Target, a DUF1330 domain-containing protein: MSIYALNLFNLKSADEYRKYAREAQLGLEKHGGKVVAVGDLVSTPQGDIKPRRVMMLVEWESKKSIRAYLEDPDLAHIHQHREDGQEDFVWHLFERMEDLKPILDSASSPDNV

Starting binder, an antibody Fv with heavy and light chains: VH: QVQLQESGPGLVKPSETLSLTCTVSGFSVEFTRKHWVRQAPGKGLEWLGVIFDEENPYYNTPFTSRLTISVDTSKNQFSLKLSSVTAADTAVYYCARNNWTTIKHWGQGTLVTVSS VL: EIVLTQSPDFQSVTPKEKVTITCRASQSVGDNLHWYQQKPDQSPKLLIKHASKLVSGIPSRFSGSGSGTDFTLTINSLEAEDAATYYCQQNYQLPVTFGQGTKLEIK

The site is mostly helical. Heavy F31 sits against target I66, L70, W91 and L93, a hydrophobic patch edged by K63 and R67, which form salt bridges with heavy E30. The heavy CDR3 loop and the light chain meet a polar stretch from target H79 to D84. Numbering is sequential along each chain. All structures and effects here come from computation, not experiment.

## Trial 1

Does changing heavy N to K at position 99 and light K to N at position 49 weaken or strengthen association? It is predicted to weaken it. Heavy N99 grazes target E83, and light K49 makes a salt bridge there that asparagine cannot. With no reliable model of the variant complex, neither change can be singled out.

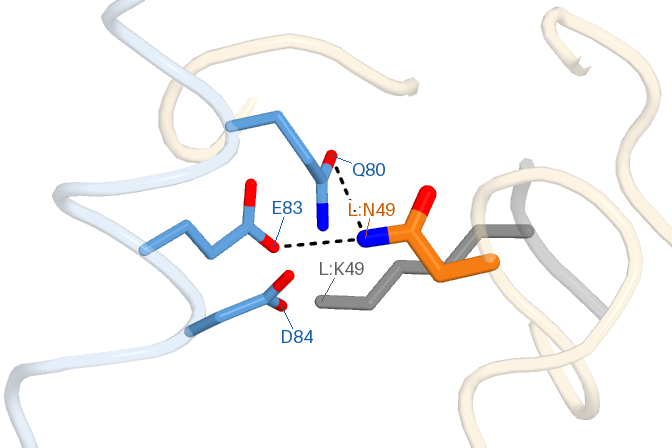
Light K to N at position 49, with the old side chain gray, the new orange, and target Q80, E83 and D84 blue. These views use one predicted model apiece and draw its polar contacts as dashes; a bond that most other predictions lack is treated as absent in the text.

## Trial 2

What does heavy F to Y at position 31 do to the strength of the complex? It greatly weakens it, by prediction. Phenylalanine lies against the hydrophobic patch, where an added hydroxyl may be unwelcome, though no dependable pose shows this.

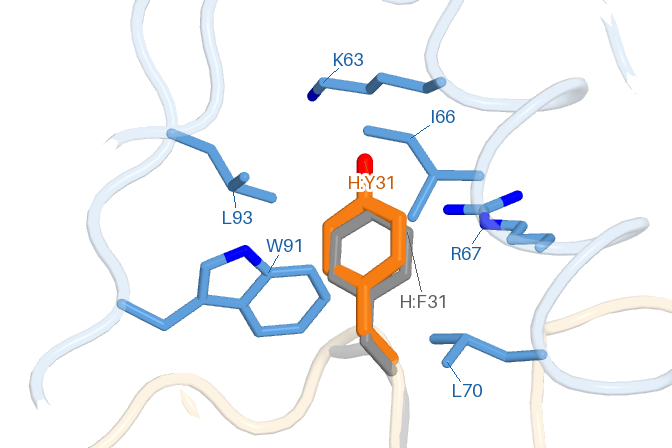
Heavy F to Y at position 31, with target I66, L70, W91 and L93.

## Trial 3

How do light D to N at position 31 and light Q to D at position 93 affect binding? Favourably: predicted binding improves, making this the running best. Light D31 only brushes target Q80, whereas asparagine, which can both donate and accept, hydrogen-bonds to it. Light position 93 has no lasting contact either way. Elsewhere, light K49 gains packing against target E83, and light K53 loses its salt bridge to target D84.

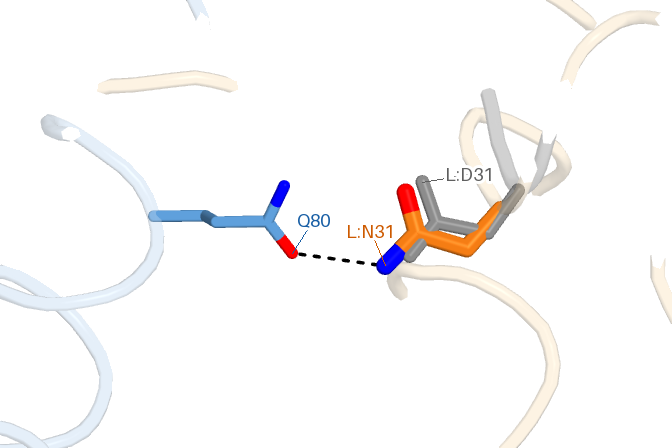
Light D to N at position 31, with target Q80.

## Trial 4

Would I regret ordering heavy F to E at position 31 with heavy F to I at position 52? Probably; predicted binding gets far worse. Heavy F31 covers the hydrophobic patch, and heavy F52 rests on target R67, L70 and E71. Burying a charge and losing a ring could each be costly, but the variant cannot be placed reliably.

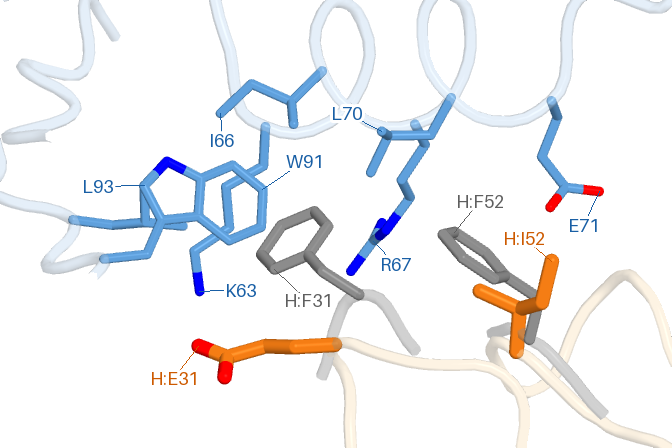
Heavy F to E at position 31 and F to I at position 52, laid onto the earlier pose, with target R67, L70, E71 and W91.

## Trial 5

How would binding shift with light S to N at position 52? It is not expected to shift, so serine stays. Neither residue keeps steady contact with the target.

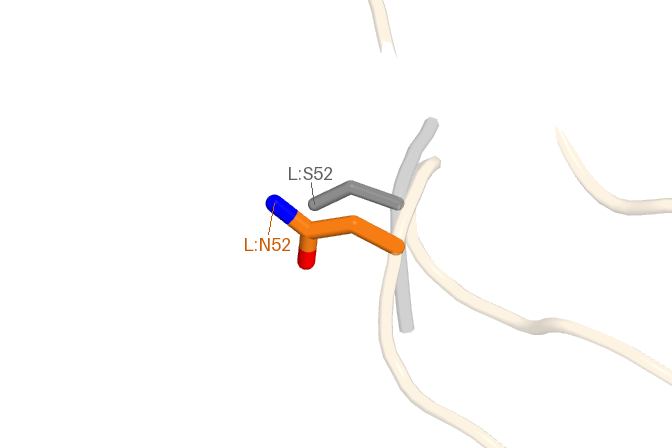
Light S to N at position 52, with no target residue near enough to draw.

## Trial 6

Is heavy N to R at position 99 harmful or helpful? Very harmful, the prediction says. Asparagine skims target E83, while the longer arginine reaches W91. Heavy R33 and W100 gain contacts with target L70, and light K49 stops packing against target E83. The bulkier residue may force a poorer fit, though the contacts alone do not explain so large a loss.

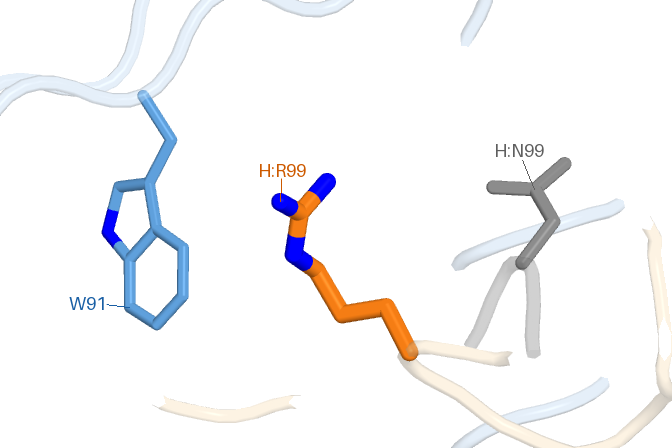
Heavy N to R at position 99, with the old binder laid onto the new pose, beside target W91.

## Trial 7

Does changing heavy D to K at position 53 and light K to R at position 49 weaken or strengthen association? It is predicted to weaken it sharply. Heavy position 53 trades packing on target R67 for a salt bridge with E71, and heavy F52 also loses target R67. Light R49 keeps lysine's salt bridges to target E83 and D84 but comes near the positive target K12. Repulsion or lost packing may outweigh the new bonds; the two changes cannot be separated.

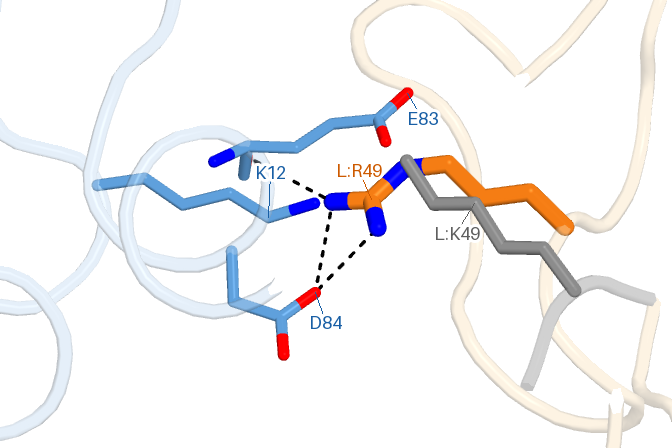
Light K to R at position 49, with target K12, E83 and D84.

## Trial 8

What does heavy D to S at position 53 do to the complex? It strengthens it in the model, and this becomes the running best. Aspartate leans on target R67, whereas serine just grazes E71. Removing a negative charge near that glutamate may help. Further off, heavy T102 gains packing and a hydrogen bond with target E83, and light H50 hydrogen-bonds to target D84.

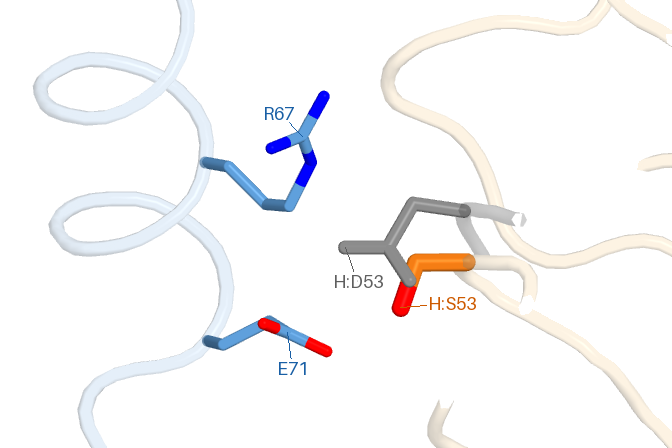
Heavy D to S at position 53, with target R67 and E71.

## Trial 9

What is the effect of heavy N to K at position 99 on its own? Unfavourable: predicted binding suffers. Both residues scarcely reach target E83, but that glutamate loses its contacts with heavy T102 and the backbone of heavy T101. The longer side chain seems to unsettle its own loop.

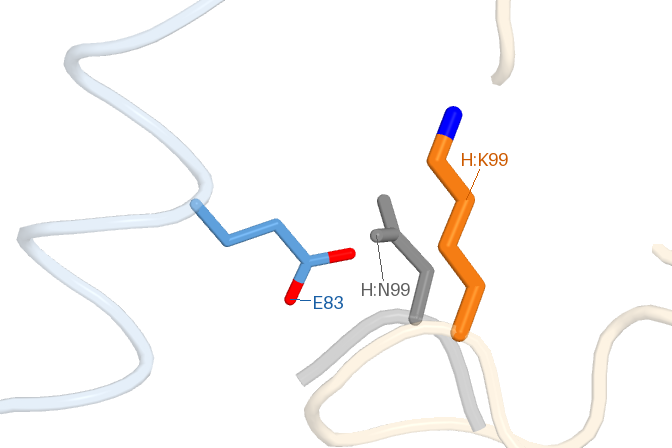
Heavy N to K at position 99, with target E83.

## Trial 10

Would I regret ordering heavy N to Q at position 99 with heavy W to F at position 100? Probably; computed binding gets worse. Glutamine still only brushes target E83, and the smaller ring keeps R82, E83 and F89 but loses W91. Heavy T101 and T102 lose contacts with target Q80 and E83 respectively, although heavy N56 gains a hydrogen bond to target E71. Either change could be responsible.

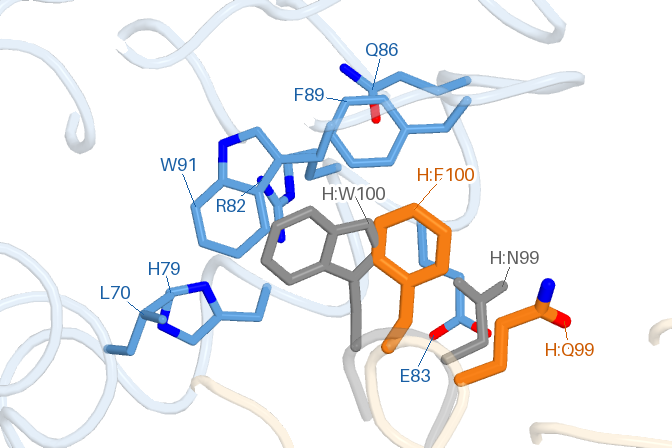
Heavy N to Q at position 99 and W to F at position 100, with target R82, E83, F89 and W91.

## Trial 11

How would binding shift with light N to L at position 32? It is expected to strengthen, and leucine joins the running best. Both residues make only glancing contact with target Q80, so the contacts leave the gain unexplained.

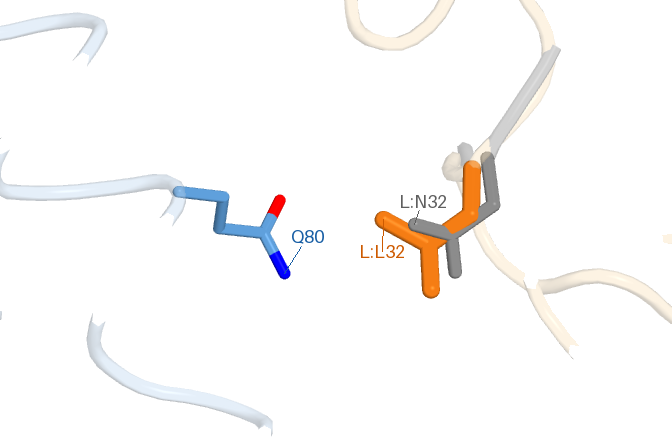
Light N to L at position 32, with target Q80.

## Trial 12

Is light D to Q at position 93 harmful or helpful? Neither, by prediction, so aspartate stays. Neither residue holds a target contact. This reversal suggests that light N31 supplies the gain in trial 3.

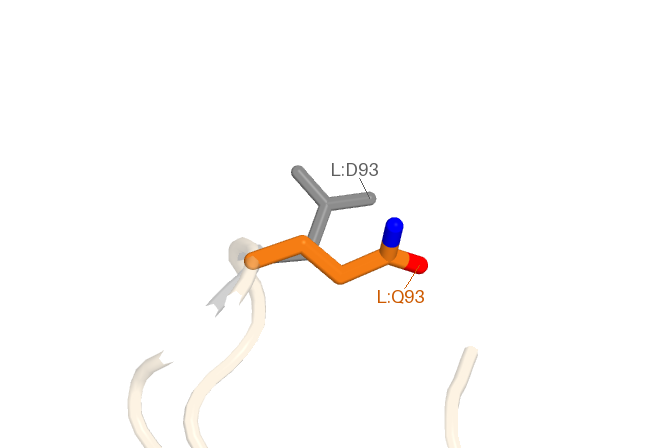
Light D to Q at position 93, with no target residue near enough to draw.

## Trial 13

Does heavy N to H at position 56 weaken or strengthen association? It is predicted to do neither, and asparagine remains. Both side chains hydrogen-bond to target E71, which may make them interchangeable.

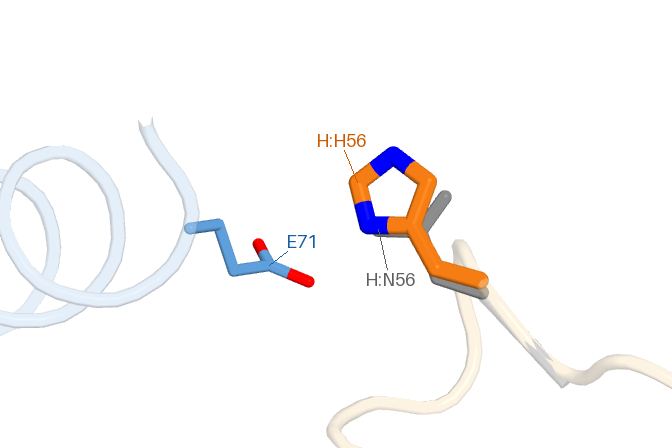
Heavy N to H at position 56, with target E71.

## Trial 14

What does heavy F to D at position 31 do to the complex? It severely weakens it in the computation. No trustworthy pose emerges, but a short, charged side chain is presumably a poor substitute for a ring against target I66, L70, W91 and L93.

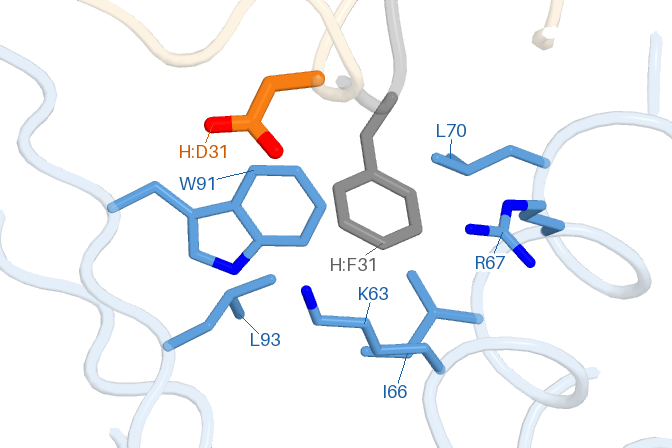
Heavy F to D at position 31, laid onto the earlier pose, with target I66, L70, W91 and L93.

## Trial 15

How does heavy F to Y at position 52 affect binding? Unfavourably: modelled binding suffers. Both rings lie against target R67, L70 and E71, so the contacts give no reason. The hydroxyl may be costly to bury.

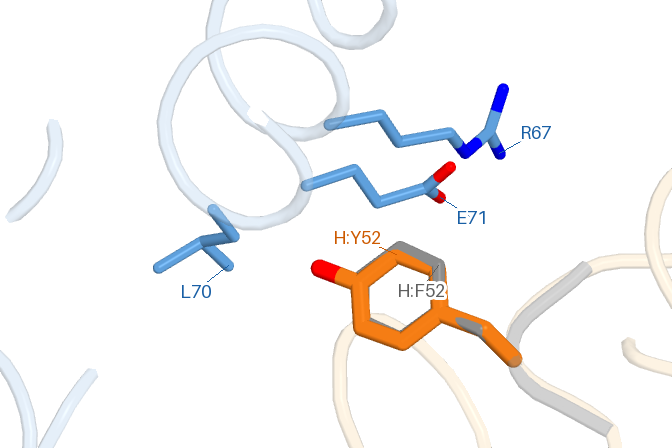
Heavy F to Y at position 52, with target R67, L70 and E71.

## Trial 16

Would I regret ordering heavy F to Y at position 31 on the present running best? Probably; predicted binding gets worse, though the drop is smaller than in trial 2. Tyrosine keeps the hydrophobic contacts but loses target K63, as does heavy E30. The hydroxyl may disturb the patch's charged edge.

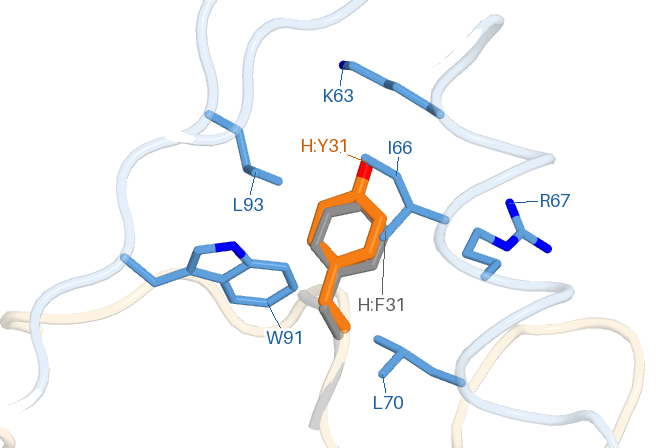
Heavy F to Y at position 31, with target K63, R67, L70 and W91.

## Trial 17

How would binding shift with heavy F to L at position 31? It is expected to stay about the same, and phenylalanine is kept. Leucine holds target I66, R67 and W91 but misses K63, L70 and L93, while heavy E30 loses its salt bridge to target R67. Being nonpolar seems to matter more here than being aromatic.

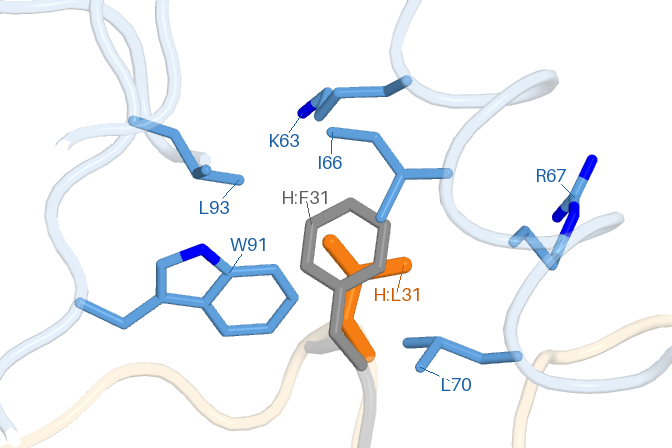
Heavy F to L at position 31, with target I66, R67, L70 and W91.

## What the target wants

The best design overall: VH: QVQLQESGPGLVKPSETLSLTCTVSGFSVEFTRKHWVRQAPGKGLEWLGVIFSEENPYYNTPFTSRLTISVDTSKNQFSLKLSSVTAADTAVYYCARNNWTTIKHWGQGTLVTVSS VL: EIVLTQSPDFQSVTPKEKVTITCRASQSVGNLLHWYQQKPDQSPKLLIKHASKLVSGIPSRFSGSGSGTDFTLTINSLEAEDAATYYCQQNYDLPVTFGQGTKLEIK

It carries heavy D to S at position 53 and, in the light chain, D to N at position 31, N to L at position 32 and Q to D at position 93. Its interface is confidently modelled, and it is predicted to bind far better than the start.

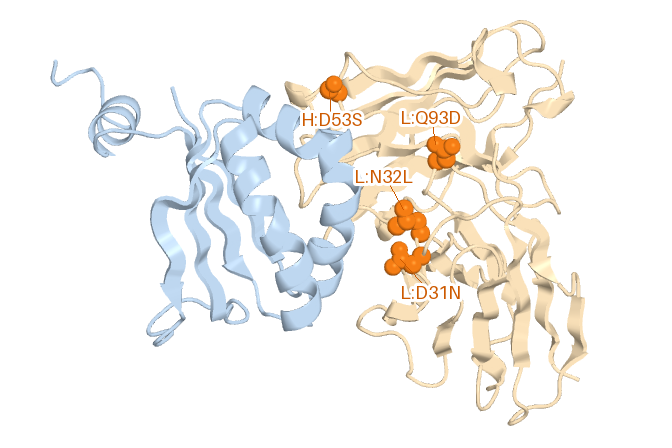
The final complex, with the target pale blue, the binder pale orange and the changed side chains as orange spheres.

The predictions favour a nonpolar residue, F or L, at heavy position 31, with acidic heavy E30 facing target K63 and R67 and phenylalanine at heavy position 52. Near target E71, they favour small, neutral serine at heavy position 53 and accept N or H as a hydrogen-bond partner at heavy position 56.

Around target E83, the favoured design packs with heavy W100 and hydrogen-bonds through heavy T101 and T102, keeping the compact heavy N99. Light N31 and L32 suit the area by target Q80. Light K49 and H50 hold target D84, light K53 pairs with target E16, and light S56 and the L54 backbone hydrogen-bond to target K12.

The predictions argue against acidic residues at heavy position 31, tyrosine at heavy positions 31 and 52, and long basic residues at heavy position 99. Replacing heavy W100 or light K49 also calls for caution, though each is tested only alongside another change.